Tuning a minibinder against a PadR transcription regulator

The target is a PadR N-terminal domain-containing protein from Candidatus Thorarchaeota, or possibly one domain of it: MASHELRRKFLIMVGTMYDQYGYPEYCGWIEGLILLEPQEWTQREISTRLGELFPESKYPTSLPSVNRALKILETYGVVEKSGSRKTGYRYRIDSSAYLGISMLQQLITVNQSFIANLKDLSARNRKKDSGLTRALNAEIKGMEIWNRALEMVLESLGDEAKE

The starting design is a helical minibinder of 86 residues: SVKEEEEKLEEFLEKAEEILKKINADEKDKELILRILKELIELVFESVKKDYDDEEEAERFLKFVYKNIKFIFLRLLIRLIIKANS

The predicted pose of the binder on its target:
Amino acid sequence: MASHELRRKFLIMVGTMYDQYGYPEYCGWIEGLILLEPQEWTQREISTRLGELFPESKYPTSLPSVNRALKILETYGVVEKSGSRKTGYRYRIDSSAYLGISMLQQLITVNQSFIANLKDLSARNRKKDSGLTRALNAEIKGMEIWNRALEMVLESLGDEAKE
Amino acid sequence: SVKEEEEKLEEFLEKAEEILKKINADEKDKELILRILKELIELVFESVKKDYDDEEEAERFLKFVYKNIKFIFLRLLIRLIIKANS
Repeated sequence: MASHELRRKFLIMVGTMYDQYGYPEYCGWIEGLILLEPQEWTQREISTRLGELFPESKYPTSLPSVNRALKILETYGVVEKSGSRKTGYRYRIDSSAYLGISMLQQLITVNQSFIANLKDLSARNRKKDSGLTRALNAEIKGMEIWNRALEMVLESLGDEAKE
Repeated sequence: SVKEEEEKLEEFLEKAEEILKKINADEKDKELILRILKELIELVFESVKKDYDDEEEAERFLKFVYKNIKFIFLRLLIRLIIKANS
């Protein structure tokens, strides 16, 4: 099996796993690609490479679709975004040697940003919309509890690594 | 119900263990993945008892956790497979 076809089959497998867990298949293609071919990627580079691997699939490999997928992946802490609007954004996955720790650290950081944004929105609402206030407060509460659980697991892993 | 959602999380852990047994990978890496999932679930169950009075709110929280912990497992599993084949 040619190397190109093997890479294609791997991306299909990761995409299928994403779909089975209820997430967009093309998000899995992008994560799989970046893990197989580690570098700092631009959105255009990802779109071009996916188009080479999936020439029959114009819709999921388009630049707008890649942009949407990368926003989802960044939101969940799967990819790291660097650069600026002026210099161009680049995307990578930090594949550190210790399985899981860097992923948990990234997710905690992303979640902290979401919590801060939700709290800002709640403060601007000033209880003018009681339904919105109740929904925001419930979301903040759940995310803080979940993020604290992630932090405690990360702390537990760090303590055992010292032993 | 809260009980049903908690049972789904326990079943997920059992299924995750079964999936990992079928993967040819470092056993220490498999143990790490299971430890992360188990500790998260235990902390979440403690929080449900401690921080939630309303059953519907607790149920929604557990559904949110279930979605997130499945995603964590998926990402860990993909990396385990790549590491095992590198």

The site is broad and largely hydrophobic. The binder's second helix lies along a target helix bearing K141, I145, W146 and V153, and also meets a target loop at Y98 and L99. Its third helix reaches from the area around target W146 across to target M17, Y18, Y21 and V78.

All structures and binding outcomes here are computed, not measured. Each mutant changes the binder and is compared with the template, meaning the best design so far.

1. If I introduce I19E+N68Q, does binding go down? Prediction: no, it goes up. Binder N68 already rests against target W146, and the longer glutamine keeps that contact while adding a hydrogen bond to it. Binder position 19 only grazes target Y21 before and after. The new bond is a plausible cause, though the mutations are not tested separately. This mutant becomes the template.

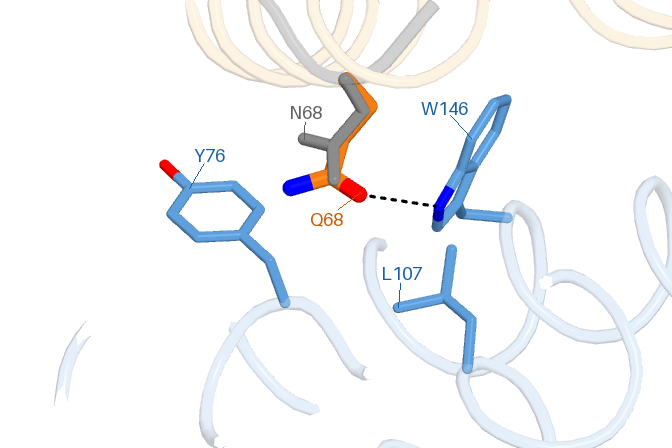
N68Q beside target Y76, L107 and W146, with the old side chain gray, the new one orange and target residues blue. Each close-up shows one of several predicted models, with close polar atoms joined by dashes; some don't hold up in repeat predictions, and the text doesn't count them.

2. Would L32R+S47F+K83L help or hurt the interaction? Prediction: neither, really. Arginine keeps the leucine's contact with target Y98 and adds L99. Phenylalanine spreads over target I145, R148 and A149, where serine hardly reached, while binder position 83 stays peripheral. The extra contact brings no clear gain, so the template stays.

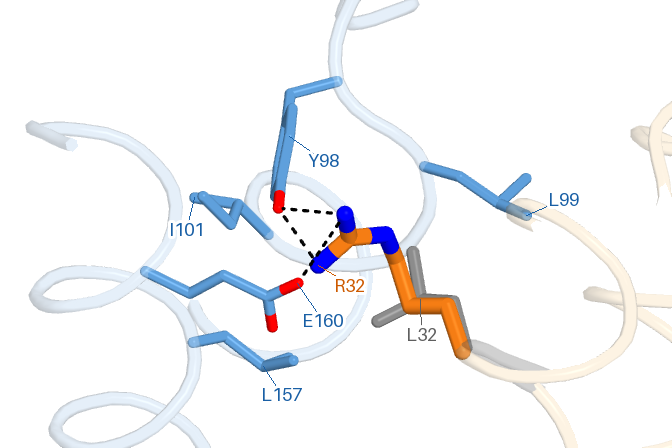
L32R with target Y98, L99, L157 and E160.

3. Does L32R+D51F+R79E affect binding? Prediction: it doesn't appear to. Binder R32 forms a salt bridge with target E160, and the new glutamate hydrogen-bonds to the backbone of target G100. Binder F51 keeps the aspartate's contacts. Hydrogen bonds to target Y98 and W146 disappear, perhaps offsetting the gains, and the template is unchanged.

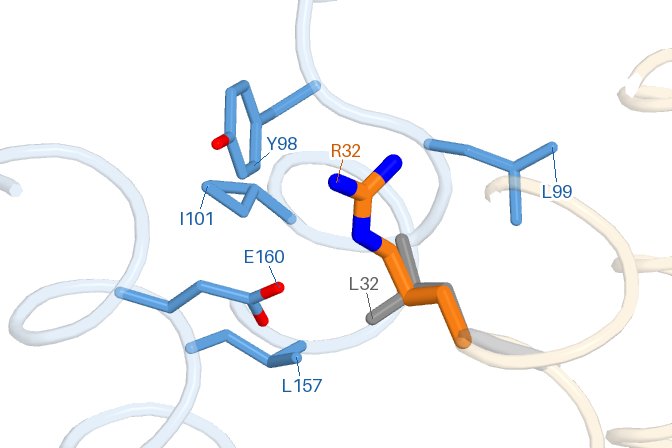
L32R among target Y98, L99, I101, L157 and E160.

4. True or false: F71Y+R75Q+R79E and the template bind about equally? Prediction: true. Tyrosine keeps the phenylalanine's neighbors and adds a hydrogen bond to target Y18. Glutamine trades a salt bridge with target E31 for hydrogen bonds to Y18 and E31, and glutamate again bonds to target G100. These polar links yield no net advantage here, and none is carried forward.

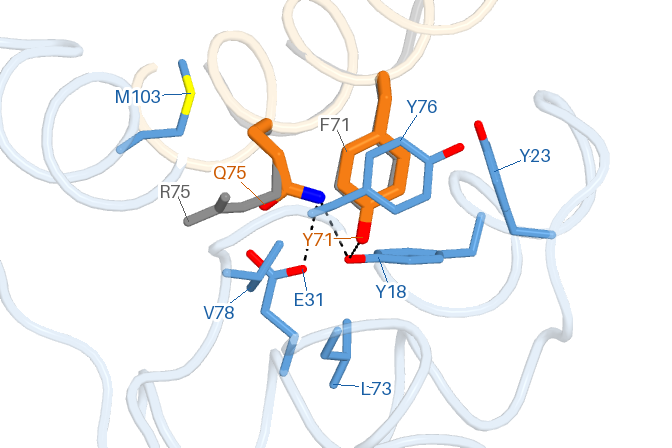
F71Y and R75Q with target Y18, Y23, E31, Y76 and V78.

5. Does D29T+L40Q+I78R bind more tightly than the template? Prediction: no, far less tightly. In the template, binder L40 nestles among target W146, A149, L150 and V153, binder I78 meets target V14, M17 and Y18, and binder D29 hydrogen-bonds to target Y98. The mutant cannot be placed reliably on the target, so its contacts are unknown. Putting polar or charged groups into these hydrophobic patches is the likely problem.

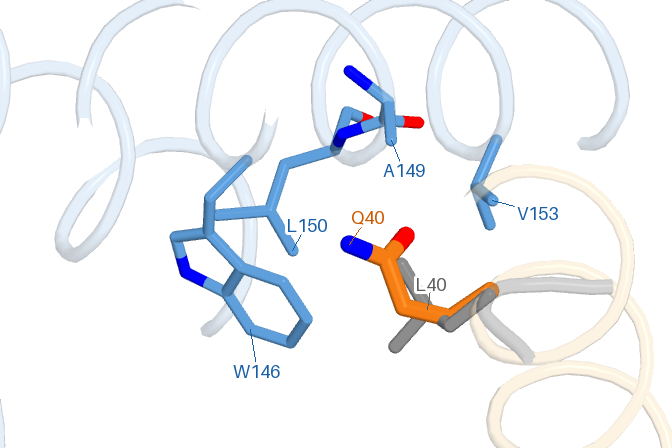
The site of L40Q, with target W146, A149, L150 and V153.

6. If I make Y52S+L74Y, does binding go down? Prediction: yes, it drops. Y52, in a binder loop, lies against target K141 and I145, whereas the small serine finds no lasting partner. Tyrosine at binder position 74 keeps target M17 and Y21 but loses the leucine's contact with Y18. Either loss of packing could account for the drop.

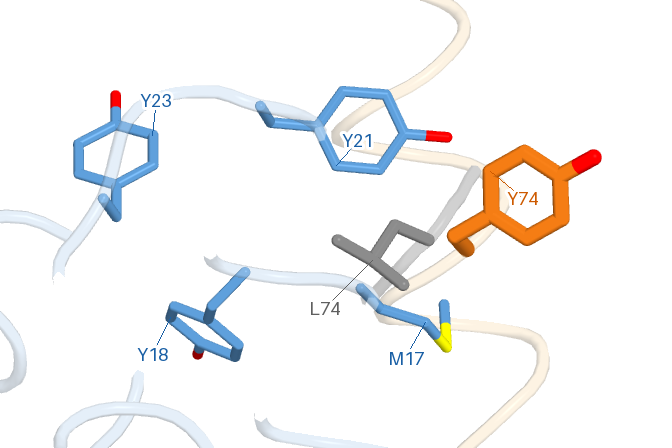
L74Y with target M17, Y18, Y21 and Y23.

7. Would L32R+R75Q+R79E help or hurt? Prediction: help. Where leucine simply touched target Y98, arginine hydrogen-bonds to it and stretches along L99 and L157. Binder Q75 bonds to target Y18 and E31, and binder E79 to the backbone of target G100. Each mutation has appeared in a neutral mutant, so the gain may need this combination, or earlier companions may have masked it. This becomes the new template.

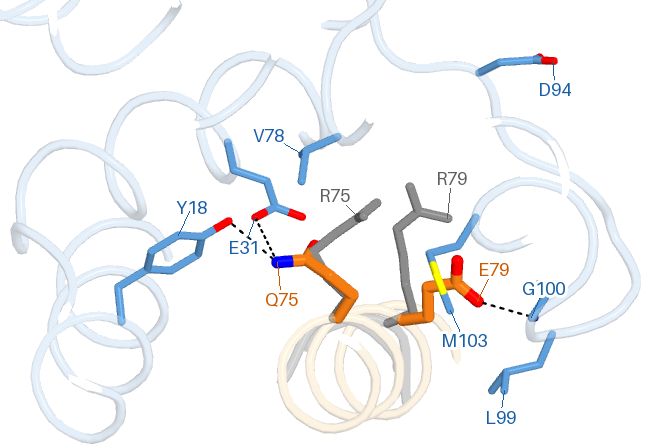
R75Q and R79E with target Y18, E31, L99 and G100.

8. Does L43V+E57W+E79Y change how well the binder holds on? Prediction: apparently not. Valine still reaches target A149 and M152. Tryptophan gives up the salt bridge to target K141 but lies against A138, K141 and I145 and bonds to the A138 backbone. Tyrosine touches target G100 without the glutamate's hydrogen bond. Gains and losses may balance, and the template stays.

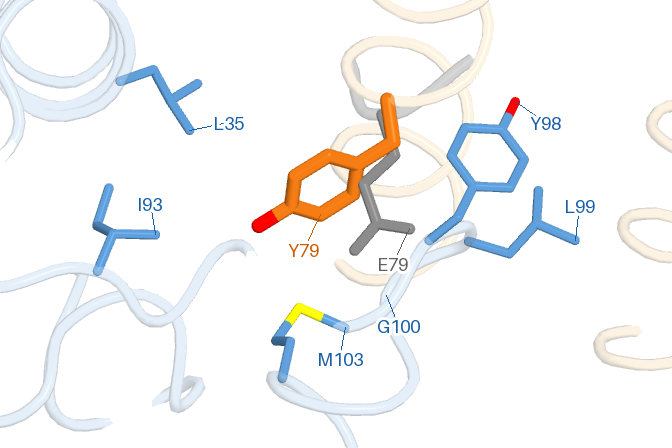
E79Y with target Y98, L99, G100 and M103.

9. True or false: F61L+V65I+F71K binds about as well as the template? Prediction: false, it binds far worse. The ring of binder F71 sits among target Y18, Y23, Y76 and V78, while lysine makes no stable contact there. Binder position 61 loses target I145, and binder position 65 keeps target W146. Emptying the aromatic pocket is a likely cause, although polar links to target K141 and W146 also vanish.

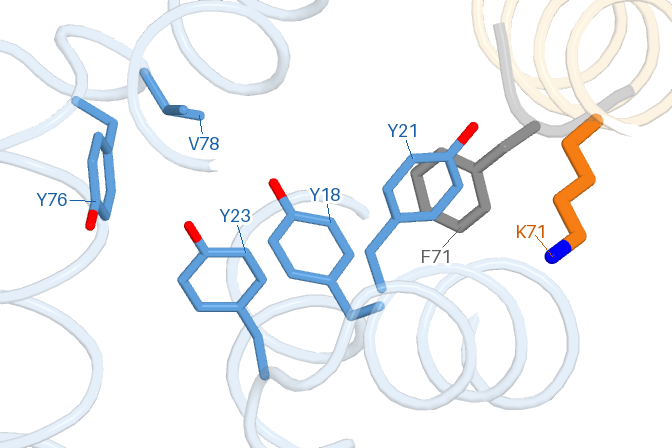
F71K with target Y18, Y21, Y23, Y76 and V78.

10. Does R35K+D51F bind more tightly than the template? Prediction: no, about as tightly. Lysine loses the arginine's salt bridge with target E160, suggesting that this link is dispensable. Binder position 51 bonds to target K141 through its own backbone, which phenylalanine can do as well as aspartate, and still touches target I145. Neither mutation is kept.

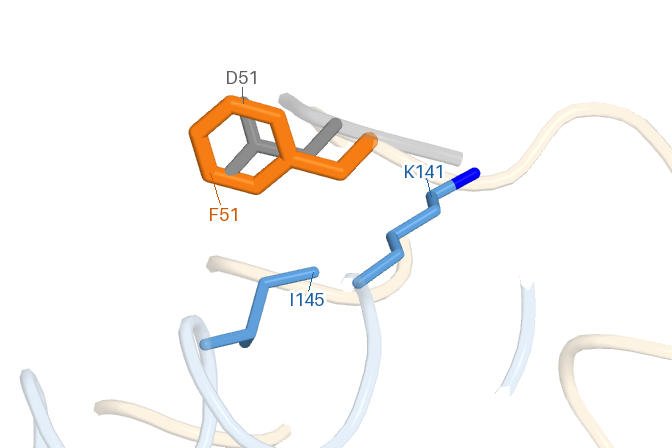
D51F with target K141 and I145.

11. If I introduce V44G+F73K+L76R, does binding fall? Prediction: no, it holds steady. Glycine loses the valine's contact with target W146, while lysine settles against target Y21. Arginine leaves the leucine's partner, target M103, and bonds to the backbone of L99. New hydrogen bonds may compensate for lost packing, but the template is not displaced.

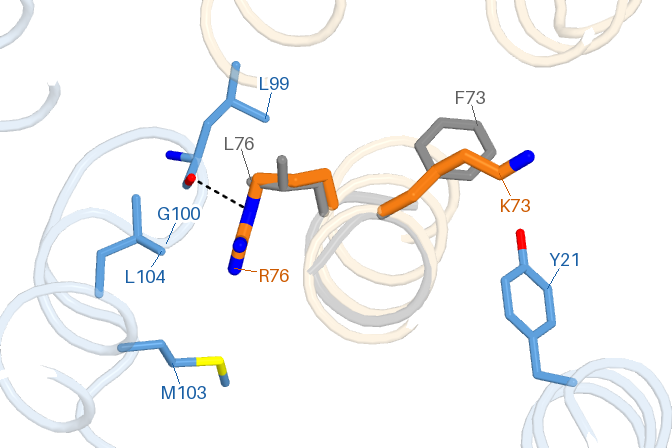
L76R and F73K with target Y21, L99, G100 and M103.

12. Would I69A+L74M help or hurt? Prediction: neither, really. Alanine no longer reaches target W146, which other binder residues still surround. Methionine, flexible and similar in size to leucine, preserves the contacts with target M17, Y18 and Y21. That probably explains the tolerance, and the template stays.

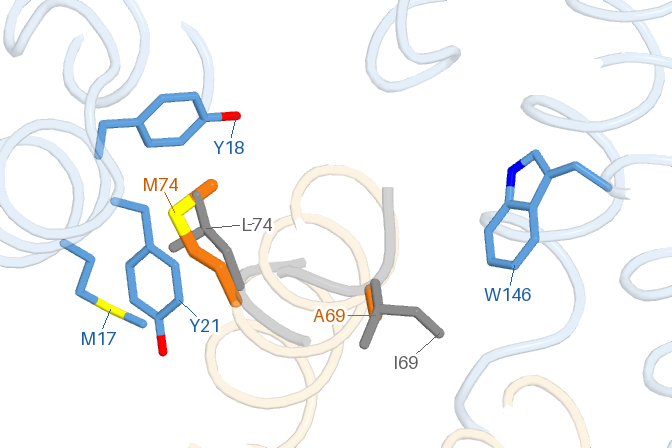
L74M and I69A with target M17, Y18, Y21 and W146.

13. Does S47L+K67N affect binding? Prediction: it doesn't seem to. Leucine makes fuller contact with target I145 than serine does, and asparagine only brushes target Y23 where lysine had no consistent partner. As in mutant 2, more bulk at binder position 47 brings no evident reward and is not adopted.

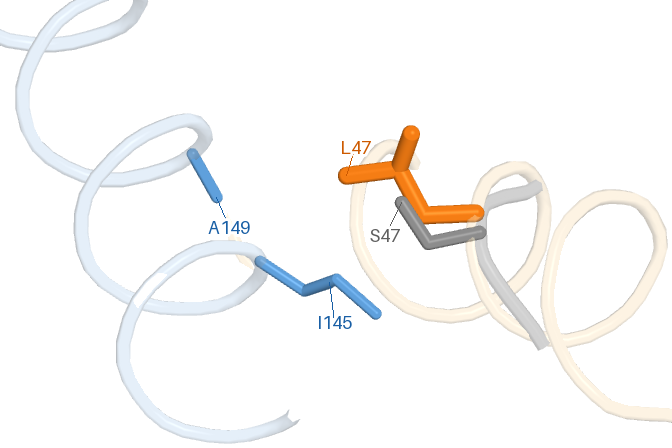
S47L with target I145 and A149.

14. True or false: R32M+I33L and the template bind about equally? Prediction: true. Methionine lies along target Y98 and L157 without the arginine's hydrogen bond, and binder position 33 loosens its contact with target L99. New hydrogen bonds from binder R35 and E39 to target S156 may make up the difference. The template keeps its arginine.

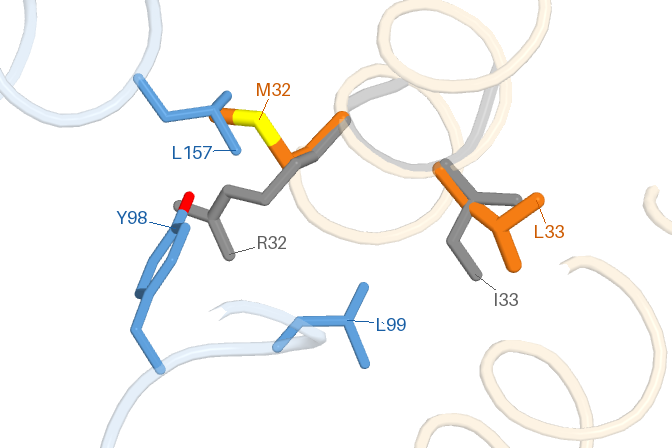
R32M and I33L with target Y98, L99 and L157.

15. Does F71Y+L77K bind more tightly than the template? Prediction: no, less tightly. Tyrosine bonds to the backbone of target Y76, but the ring loses Y18 and Y23. Lysine retains the leucine's contact with target M17 and adds a bond to Y21. The lost ring contacts may matter, but F71Y keeps them in neutral mutant 4, so its effect seems to depend on context.

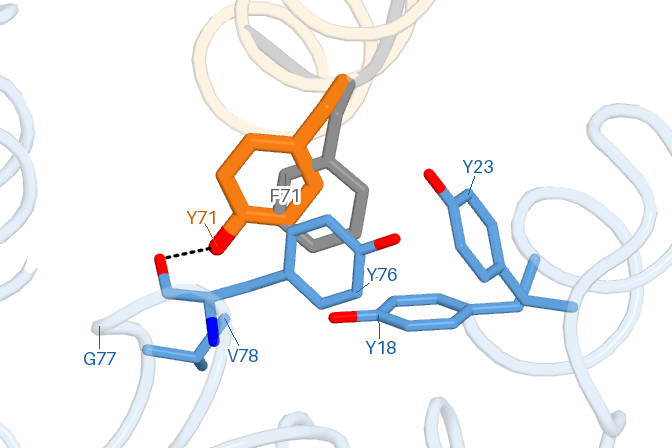
F71Y with target Y18, Y23, Y76, G77 and V78.

16. If I make I33P+L76F, does binding go down? Prediction: no, it holds steady. Proline gives up the isoleucine's contact with target L99, and phenylalanine meets target G100 instead of M103. Proline usually strains a helix, and the contacts do not clearly explain why it is tolerated. The template remains as it is.

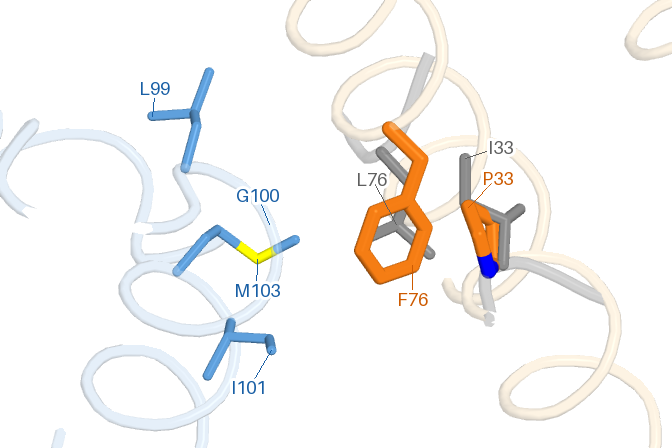
L76F and I33P with target L99, G100, I101 and M103.

17. Does Y52R+E57L+L76I affect binding? Prediction: it seems to, and binding weakens greatly. Arginine loses the tyrosine's hold on target K141 and I145, leucine cannot keep the glutamate's salt bridge to K141, and isoleucine slips off target M103. Binder positions 57 and 76 have both changed in neutral mutants, so suspicion falls on losing binder Y52, as in mutant 6, though neither mutant isolates it.

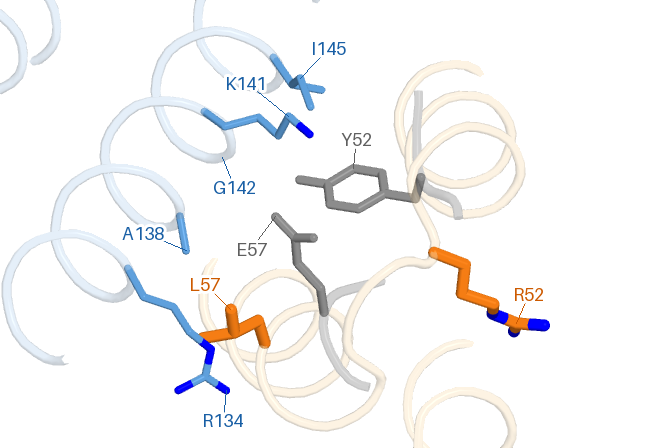
E57L and Y52R with target A138, K141, G142 and I145.

18. Would F71Y+L74A+I82A alter binding? Prediction: it seems so, and binding weakens. Tyrosine again bonds to the backbone of target Y76, now losing Y18, Y23 and V78. Binder A74 keeps only target Y21, giving up M17 and Y18, while binder A82 still touches target F10 and L35. Thinner packing around target Y18 is a reasonable explanation, and the template stands.

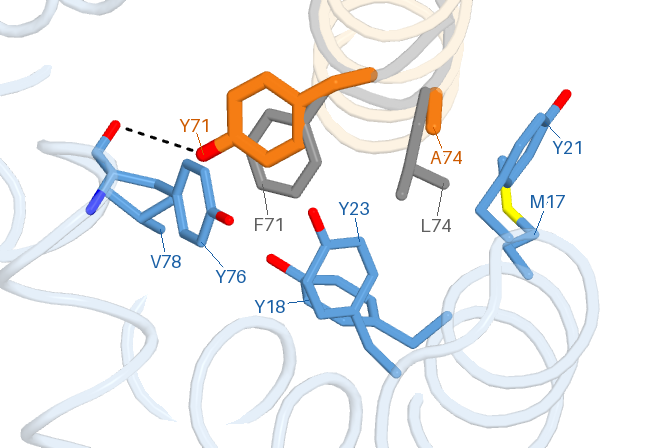
F71Y and L74A with target M17, Y18, Y21, Y23 and Y76.

The best design is mutant 7, which carries I19E+L32R+N68Q+R75Q+R79E and is predicted to bind far better than the start, with a confidently modelled interface: SVKEEEEKLEEFLEKAEEELKKINADEKDKERILRILKELIELVFESVKKDYDDEEEAERFLKFVYKQIKFIFLQLLIELIIKANS

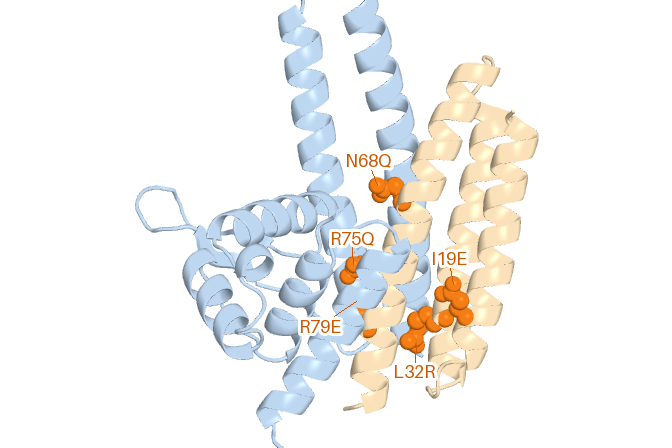
The final complex, with the target pale blue, the binder pale orange and side chains that differ from the start as orange spheres.

What does this target want from a binder? The predictions favor a hydrophobic core: binder L40 against the target helix around W146, binder F71 in the pocket of target Y18, Y23, Y76 and V78, and binder I78 beside target M17. Leucine or methionine suits binder position 74, and binder Y52 supplies a ring to cover target K141 and I145. Because the mutations come in groups, these assignments are inferences.

Around that core, the predictions favor side chains long enough to both pack and hydrogen-bond. Binder Q68 serves target W146, while binder R32, Q75 and E79 together engage target Y98, Y18, E31 and the G100 backbone. Binder positions 33, 35, 47 and 51 appear more forgiving, and extra bulk at 47 or 51 earns nothing evident.

The changes to avoid are those that accompany predicted losses: polar or charged side chains at binder positions 40, 71 and 78, removal of the ring at 52, and substitutions at 71 or 74 that pull the binder away from target Y18.